Substitutions in a minibinder against a Podocopida nucleotide hydrolase

The starting design was a 93-residue minibinder that lay with its third and fourth helices against a helix near the C-terminus of its target, putative 2'-deoxynucleoside 5'-phosphate N-hydrolase 1 from Podocopida (possibly one domain of the protein). All structures and outcomes here were predicted computationally, and no binding was measured.

Target sequence: MKMAPQYNIYLCGSIRGGRQDVQIYGKIAEKLKEYGTVLTPFVADPNVRDEEDLDDRAIFERDNGLMAQADVLVAEVTVPSLGVGMELGWALRDKRIPILCLYRPQNELSALVRGLADGNTNQVKDYKEEELDQIIEDFFNILAVKNVAESGDK

Starting design: DPEWLELFRSAENAEEAFERMKALLEIAEELAEEADEGELDITIEELAKLLNILNKLFKRSIEEDGGPSEEVEEIYEAAMAIIARLARYLFNN

Computed backbone of the complex, before any changes:
């Protein structure tokens, strides 16, 4: 009997967004906990310190180390962030793990980010807040099917 | 697919869940025949929903017992094997 996979999930999003963004990250993080461990809970912490208060090298090493553990990346990309862009690059080319990008349909999204959608497991989805749970569920359901397809034996 | 979700929504008890697992196995067998004929017409997303429903029904069918009976386990494994074959078909085509 197969057990449902438990993922190490790297959640990222701009920390320079407004209060709405922090609340949305919290909702995403809570839903993601149904599928495993969220490696980056501080992204959704409304009391998270400004990264200007931390040593830049320490922040880099923390995030890079957490990415090394990741099985899945979920990125909220509404507010542009060079840091999120680097994390997407790590997930795509170094880790080669599934990516879910979420954005609100406000402005044009970078073609490089839109192009992450591969018709397979990588998705780029615009959302309204009430759609988040279903989008996340659908993403992990597709990952489960992929895992079953790749599991050749018992 | 709303139609599949309507058919396989939460079961009221373990016996109903098991009966719905058997119905799901029959649907999976029909889909496998369609795949063998080159006529399979479902998406990866629809197959993913079918897998999710199977697992929910399995959990419900054993919830009141200390584990699956041999019969429940056989139906689950048969359905899972077919879903795995369909998944490989869809991801490779």
């Amino acid at each position: 009997m197969k057990m449902a996979p438990q993922y190490n999930i790297y959640l990222c999003g701009s920390i320079r967004g407004g209060r709405q963004d922090v609340q949305i990250y919290g909702k995403i993080a809570e839903k993601l906990k149904e599928y495993g461990t969220v490696l980056t809970p501080f992204v959704a912490d409304p009391n998270v310190r400004d990264e200007e208060d931390l040593d830049d090298r320490a922040i880099f090493e923390r995030d890079n180390g957490l990415m090394a553990q990741a099985d899945v990346l979920v990125a909220e990309v509404t507010v542009p962030s060079l840091g999120v862009g680097m994390e997407l690059g790590w997930a795509l080319r170094d880790k080669r793990i599934p990516i879910l990008c979420l954005y609100r349909p406000q402005n044009e999204l970078s073609a490089l980010v839109r192009g992450l959608a591969d018709g397979n497991t990588n998705q780029v989805k615009d959302y309204k807040e009430e759609e988040l749970d279903q989008i996340i569920e659908d993403f992990f359901n597709i990952l489960a099917v992929k895992n079953v397809a790749e599991s050749g034996d018992k | 697919d709303p139609e599949w979700l309507e058919l396989f929504r939460s079961a009221e008890n373990a016996e109903e869940a098991f009966e719905r697992m058997k119905a799901l196995l029959e649907i999976a067998e029909e889909l496998a025949e369609e795949a063998d004929e080159g006529e399979l017409d479902i998406t990866i997303e629809e197959l993913a929903k079918l897998l999710n429903i199977l697992n929910k029904l399995f959990k419900r069918s054993i919830e009141e017992d200390g584990g699956p009976s041999e019969e429940v386990e056989e139906i689950y494994e048969a359905a899972m094997a077919i879903i795995a074959r369909l998944a490989r078909y869809l991801f490779n085509n």

From binder helix 3, Ile44, Glu45, Ala48, Leu51 and Asn52 covered target Asn141, Ile142, Ala144 and Val145, while Phe58 reached target Met1. From helix 4, Met80, Ala87 and Arg88 met target Val148 and Ala149, and Phe91 lay against target Asn120, Val145 and Lys146. Each round altered the current lead, initially this design.

Round 1 made Tyr76→Gln and Ala84→Pro in helix 4, where the tyrosine grazed target Lys2 and the alanine grazed Val148 and Ala149. In the prediction, the pair hurt binding severely. No reliable complex emerged. Proline lacks the amide hydrogen needed for helical hydrogen bonding and may have distorted the helix, although its effect was not isolated.

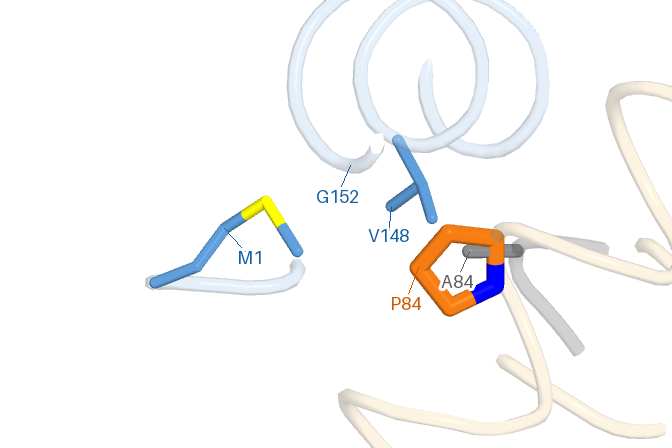
Ala84→Pro near target Met1, Val148 and Gly152, with the old side chain gray, the new one orange and target residues blue. Each close-up shows one of several predicted models, with close polar atoms joined by dashes; the description keeps to bonds found in a majority of the models.

Round 2 made Ala48→Met and Leu51→Met in helix 3. Ala48 sat against target Asn141, Ile142 and Val145, and Leu51 against Ala144 and Val145. As a result, much of the predicted affinity was lost. The binder could not be placed with confidence, perhaps because methionine needed more room than the close-set alanine had occupied.

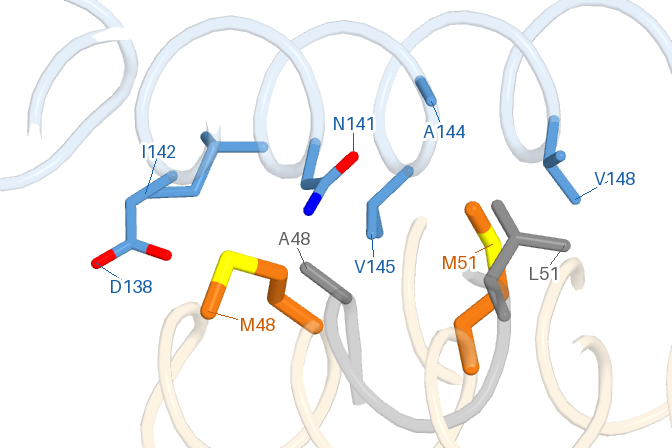
Ala48→Met and Leu51→Met with target Asn141, Ile142, Ala144 and Val145.

Round 3 made Glu77→Gln and Arg88→Met in helix 4. Glu77 had no persistent target contact, and Arg88 rested on target Ala149. Benchmarked against the current lead, the variant ranked lower for predicted binding. Gln77 stayed clear of the target, while Met88 touched Ala149, Gly152 and Asp153. The wider contact did not explain the decline, though arginine's charge and hydrogen-bond donors may have suited this region better.

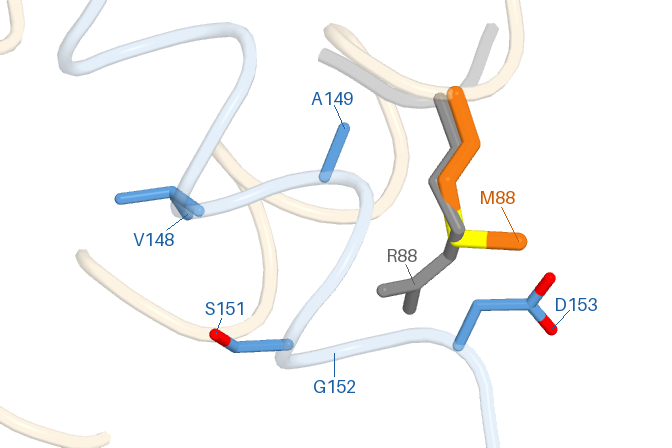
Arg88→Met with target Ala149, Gly152 and Asp153.

Round 4 combined Lys59→Glu in helix 3, where lysine had no lasting target contact, with Ala87→Gly in helix 4, where alanine met target Ala149. Introduced into this binder, the pair was a predicted improvement for binding, and both were carried forward. Glu59 brushed target Lys2, Gly87 brushed Val145 and Ala149, and binder Arg88 gained a hydrogen bond to the Ala149 backbone. The charge reversal may have suited Lys2, or removing a methyl group may have let helix 4 settle closer.

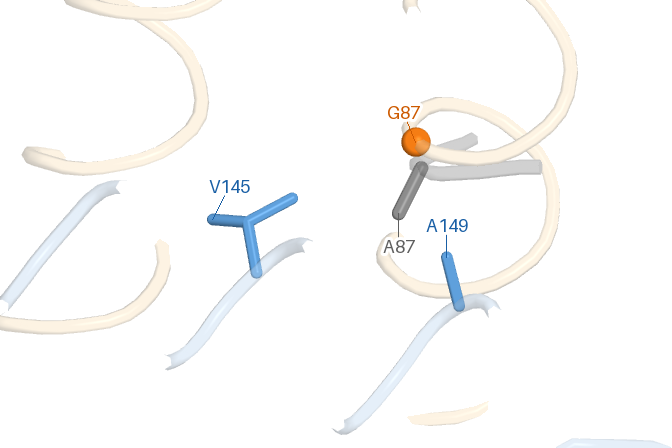
Ala87→Gly with target Val145 and Ala149.

Round 5 made Ala48→Asn and Ala84→Asp. In the new lead, Ala48 touched target Asn141 and Ile142, and Ala84 touched Val148. Binding was evaluated computationally, and the pair hurt it greatly. No dependable binding mode was found. Larger, polar groups at these close contacts would probably shed water without finding compensating partners.

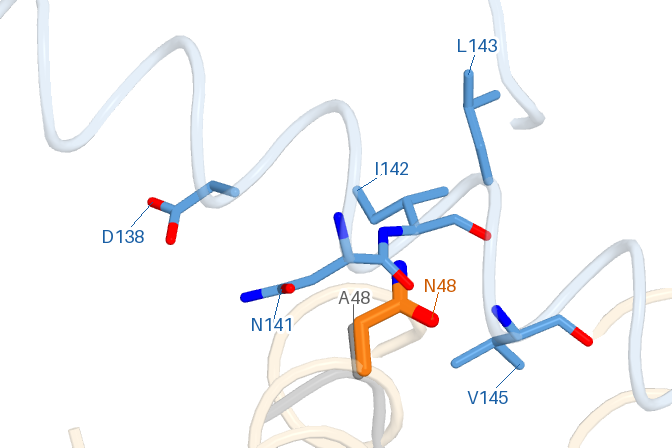
Ala48→Asn, laid onto the earlier design's pose, with target Asp138, Asn141, Ile142 and Val145.

Round 6 made Ala48→Leu, facing target Asn141 and Ile142, and Leu51→Ile, facing Ala144 and Val145. With these substitutions, predicted affinity fell steeply. The complex was no longer confidently modelled. Both positions remained hydrophobic, which suggested a problem of shape, either added bulk at 48 or branching beside the backbone at 51.

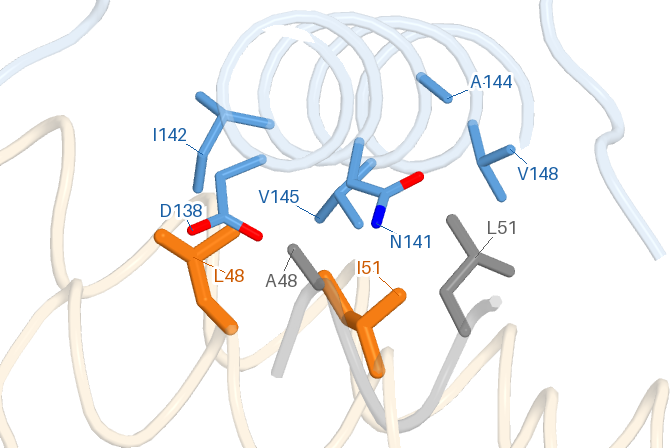
Ala48→Leu and Leu51→Ile with target Asn141, Ile142, Ala144 and Val145.

Round 7 made Ala84→Asp, opposite target Val148, and Phe91→Tyr, whose original ring nestled among target Asn120, Thr121, Ile142, Val145 and Lys146. The variant ranked far below the current lead for predicted binding. It yielded no trustworthy placement. The added hydroxyl may have fitted poorly, but Asp84, shared with round 5, could have been responsible alone.

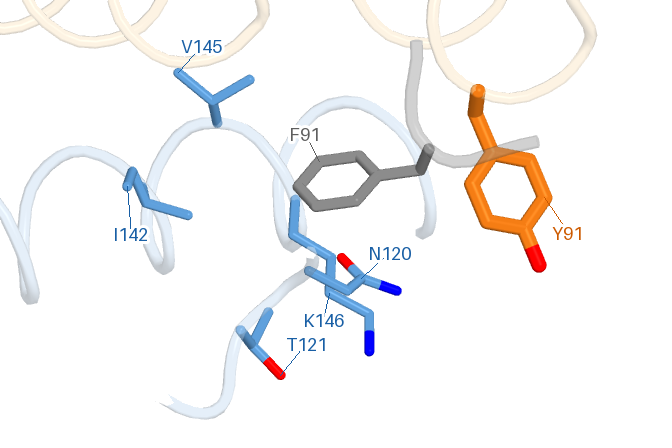
Phe91→Tyr with target Asn120, Thr121, Ile142, Val145 and Lys146.

Round 8 made Leu47→Ile and Ala48→Ser in helix 3, where leucine touched target Val145 and alanine touched Asn141 and Ile142. Together they were a predicted setback for binding. Both residues kept their partners, and the backbone of binder Phe91 gained a hydrogen bond to target Asn120, so the contacts left the loss unexplained. Serine and isoleucine favor helices less than the residues they replaced, which may have contributed.

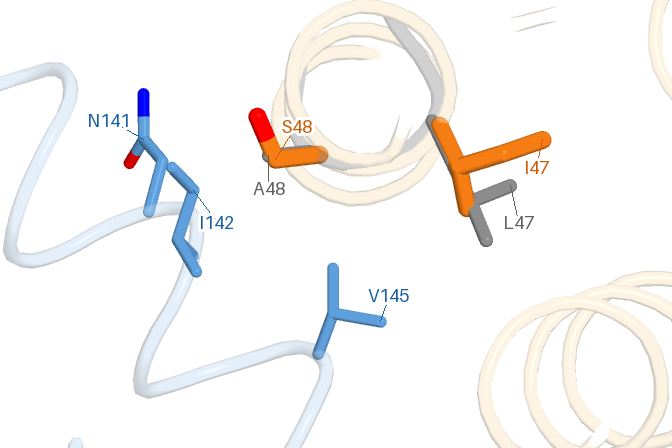
Leu47→Ile and Ala48→Ser with target Asn141, Ile142 and Val145.

Round 9 made Glu59→Met and Phe91→Ala. Glu59 lightly touched target Lys2, and Phe91 bridged the target's Asn120 loop and its helix. On evaluation, the pair hurt predicted binding. Met59 had no stable contact and Ala91 only skimmed target Lys146, although binder Ile44 picked up Val145. Removing the ring probably left its site underfilled, and the lost charge near Lys2 may also have mattered.

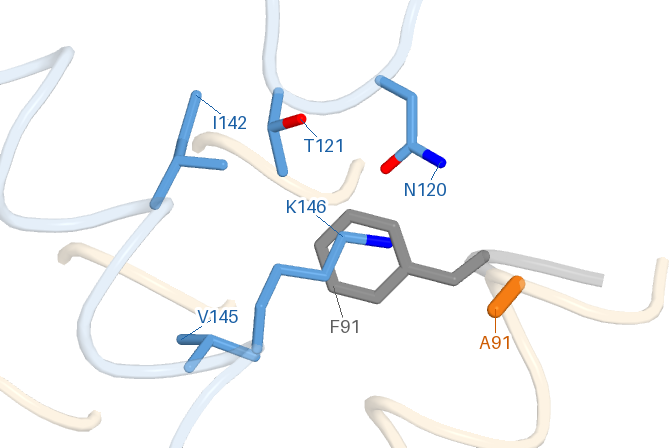
Phe91→Ala with target Asn120, Thr121, Ile142, Val145 and Lys146.

Round 10 made Ile44→Thr and Leu47→Met in helix 3, at residues resting on target Ile142 and Val145, respectively. A large share of predicted affinity was lost as a result. Met47 still met Val145, but Thr44 only glanced off Gly119, Asn120 and Ile142. The smaller, more polar threonine probably covered Ile142 less effectively.

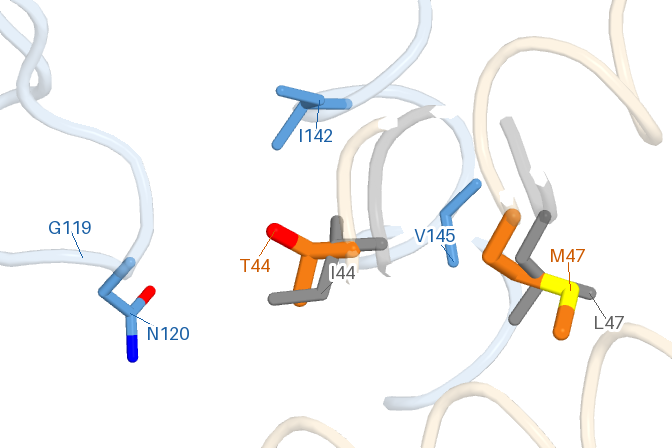
Ile44→Thr and Leu47→Met with target Gly119, Asn120, Ile142 and Val145.

Round 11 made Ala48→Ile, against target Asn141 and Ile142, and Ala84→Ile, against Val148. Compared with the current lead, the variant ranked lower for predicted binding. Ile48 additionally reached target Asp138, and Ile84 reached Val145 and Ala149. Binder Ile44 and the Phe91 backbone engaged target Asn120, and binder Asn52 hydrogen-bonded to Asp138. However, binder Glu45, Leu47 and Leu51 lost their respective contacts with Ile142, Val145 and Ala144. The extra bulk apparently shifted the binder, trading away existing packing.

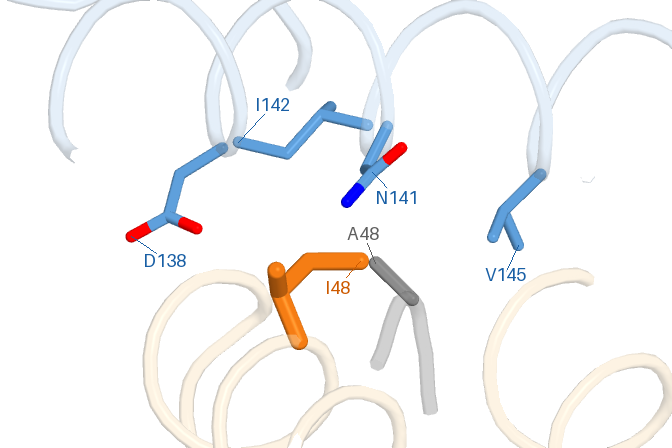
Ala48→Ile with target Asp138, Asn141, Ile142 and Val145.

Round 12 made Ile44→Gln, where isoleucine covered target Ile142, and Leu51→Ile, where leucine covered Ala144 and Val145. In this binder, the pair was a major setback for predicted binding. No credible bound arrangement remained. As in round 10, a polar residue at 44 may have suited Ile142 poorly, but Ile51 had also accompanied the decline in round 6.

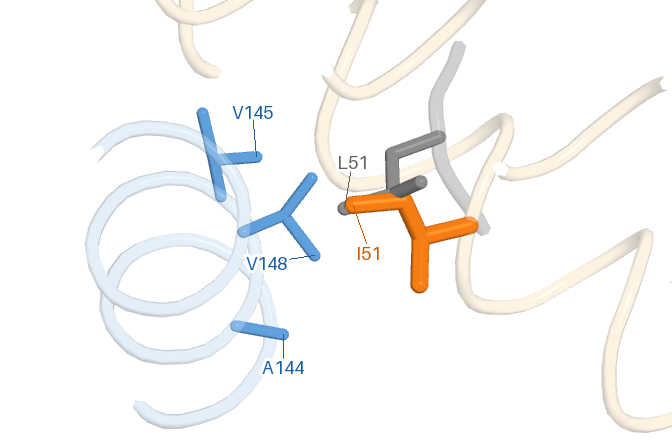
Leu51→Ile with target Ala144, Val145 and Val148.

Round 13 made Glu45→Arg, at a contact with target Ile142, and Leu51→Phe, over Ala144 and Val145. When binding was modelled, the pair hurt it badly. The binder's position became uncertain. A phenyl ring may have been too large for the site at 51, and the charge reversal was not assessed separately.

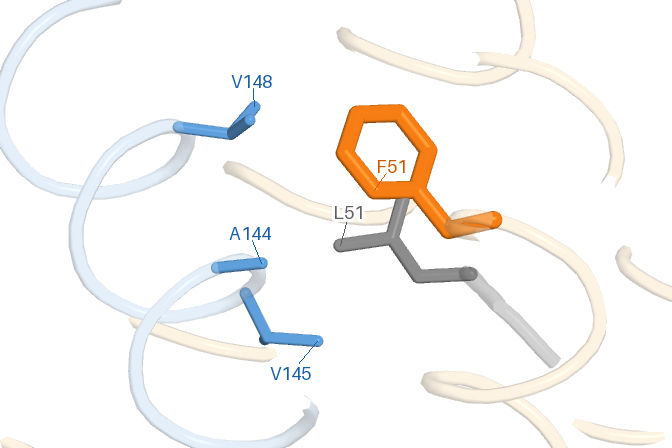
Leu51→Phe with target Ala144, Val145 and Val148.

Round 14 made Ala48→Asp, beside target Asn141 and Ile142, and Leu51→Thr, beside Ala144 and Val145. Predicted affinity dropped sharply in consequence. No convincing complex was obtained. Aspartate would have pressed a charge against Ile142, close to the target's acidic Asp138, while the short, branched threonine probably covered less of the helix.

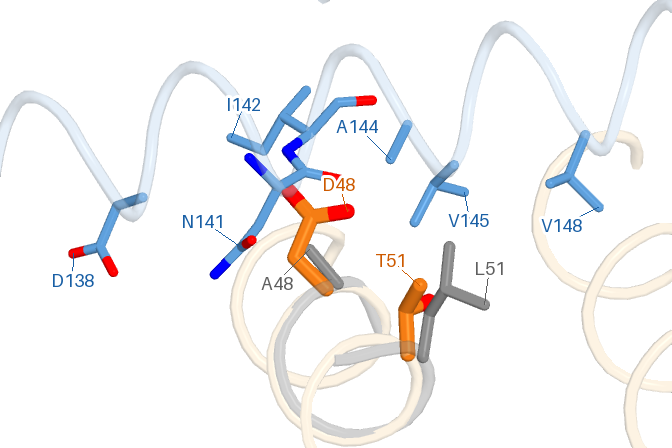
Ala48→Asp and Leu51→Thr, laid onto the earlier design's pose, with target Asp138, Asn141, Ile142, Ala144 and Val145.

Round 15 made Ala84→Tyr, where alanine met target Val148, and Phe91→Ser, where the ring lay between the target's loop and helix. Set against the current lead, the variant ranked much lower for predicted binding. It had no well-defined docking position. Helix 4 had plausibly become crowded at one contact and hollow at the other.

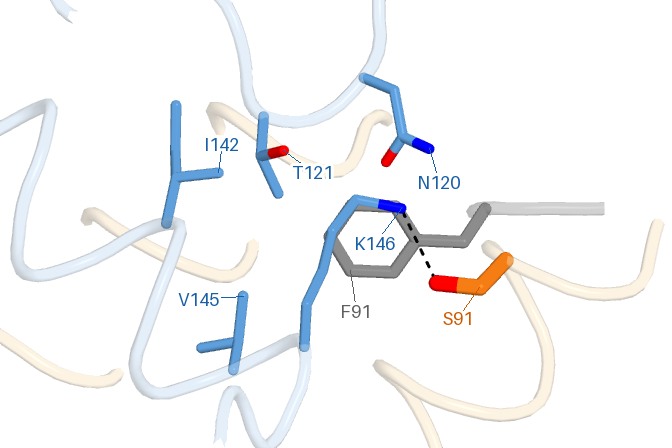
Phe91→Ser with target Asn120, Thr121, Ile142, Val145 and Lys146.

Round 16 made Lys56→Arg in helix 3, where lysine grazed target Glu137, and Phe91→His, at the site bounded by target Asn120, Thr121, Ile142, Val145 and Lys146. The combination was a serious setback for predicted binding. Arg56 formed a salt bridge with Glu137, but His91 held no consistent contact. Binder Ile44 moved from target Ile142 to Val145, and binder Asn52 hydrogen-bonded to Asn141. The new polar interactions apparently could not replace the phenyl ring's packing.

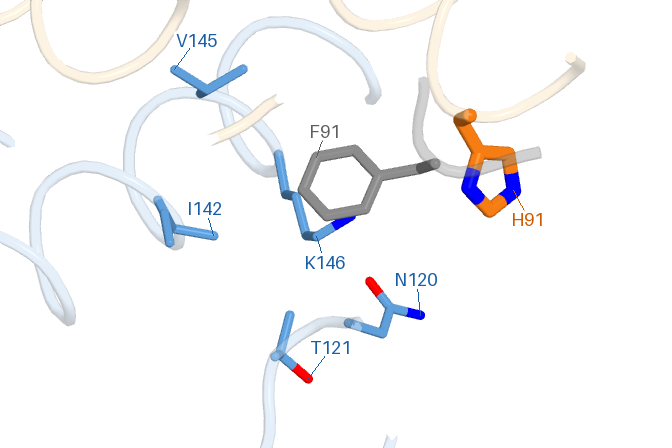
Phe91→His with target Asn120, Thr121, Ile142, Val145 and Lys146.

Round 17 made Leu51→His, over target Ala144 and Val145, and Met80→Glu in helix 4, where methionine touched Val148. Binding was evaluated for the pair, which helped it in the prediction, and both were retained. His51 kept leucine's partners and added Val148, Glu80 still touched Val148, and the binder's Phe91 backbone hydrogen-bonded to target Asn120. Histidine's flat ring, smaller and more polar than phenylalanine's, may have fitted where other replacements had not. The gain could equally have come from Glu80.

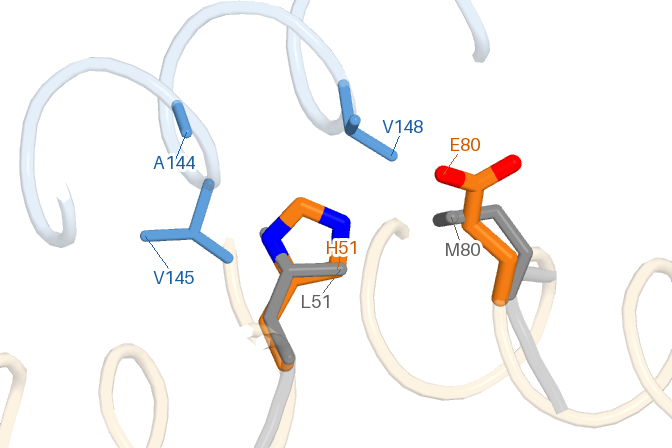
Leu51→His and Met80→Glu with target Ala144, Val145 and Val148.

Round 18 made Glu45→Thr and Lys49→Arg in helix 3, where glutamate lay on target Ile142 and lysine barely reached Asp138. As a result, predicted affinity was gained, and both were kept. Thr45 rested against Asp138, and Arg49 formed a salt bridge with it. Removing a nearby negative charge and supplying a guanidinium group probably both suited this aspartate, though their contributions were not separated.

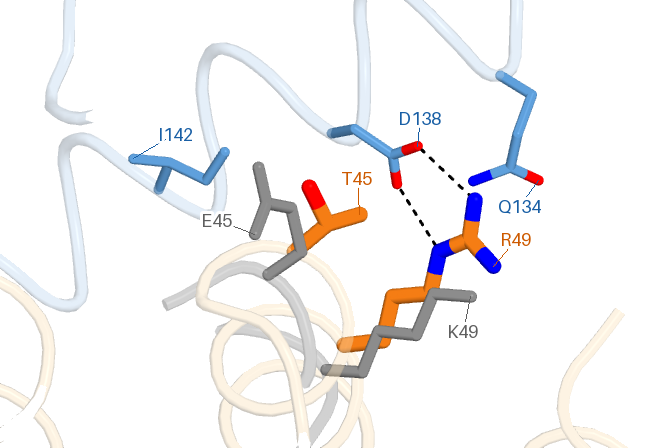
Glu45→Thr and Lys49→Arg with target Gln134, Asp138 and Ile142.

This variant was the best overall, ranking far above the start for predicted binding, with a confidently modelled interface. It carried Glu45→Thr, Lys49→Arg, Leu51→His, Lys59→Glu, Met80→Glu and Ala87→Gly. In this complex, binder Glu80 also formed a salt bridge with target Lys2.

Final design: DPEWLELFRSAENAEEAFERMKALLEIAEELAEEADEGELDITITELARLHNILNKLFERSIEEDGGPSEEVEEIYEAAEAIIARLGRYLFNN

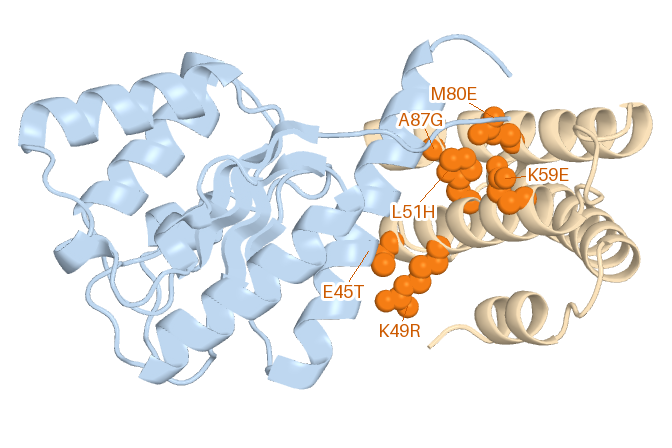
The final complex, with the target pale blue, the binder pale orange and side chains differing from the start as orange spheres.

Since all substitutions were paired, preferences at single positions remained inferences. The predictions favored close, largely nonpolar packing along the target helix from Asn141 to Ala149: isoleucine at binder position 44 over Ile142, small alanines at 48 and 84 where the helices approached, and phenylalanine at 91 between Ile142, Val145, Lys146 and the Asn120 loop. Over Ala144 and Val145, position 51 accommodated leucine or, alongside Glu80, histidine.

Around this core, the predictions favored complementary polar groups: Arg49 with a neutral Thr45 at target Asp138, glutamates at 59 and 80 toward target Lys2, and Arg88, next to Gly87, bonding to the backbone of target Ala149. They disfavored larger or polar residues at 48 and 84, polar residues at 44, methionine, phenylalanine or β-branched residues at 51, and every tested replacement of Phe91. New contacts were not enough when they came at the expense of the core packing.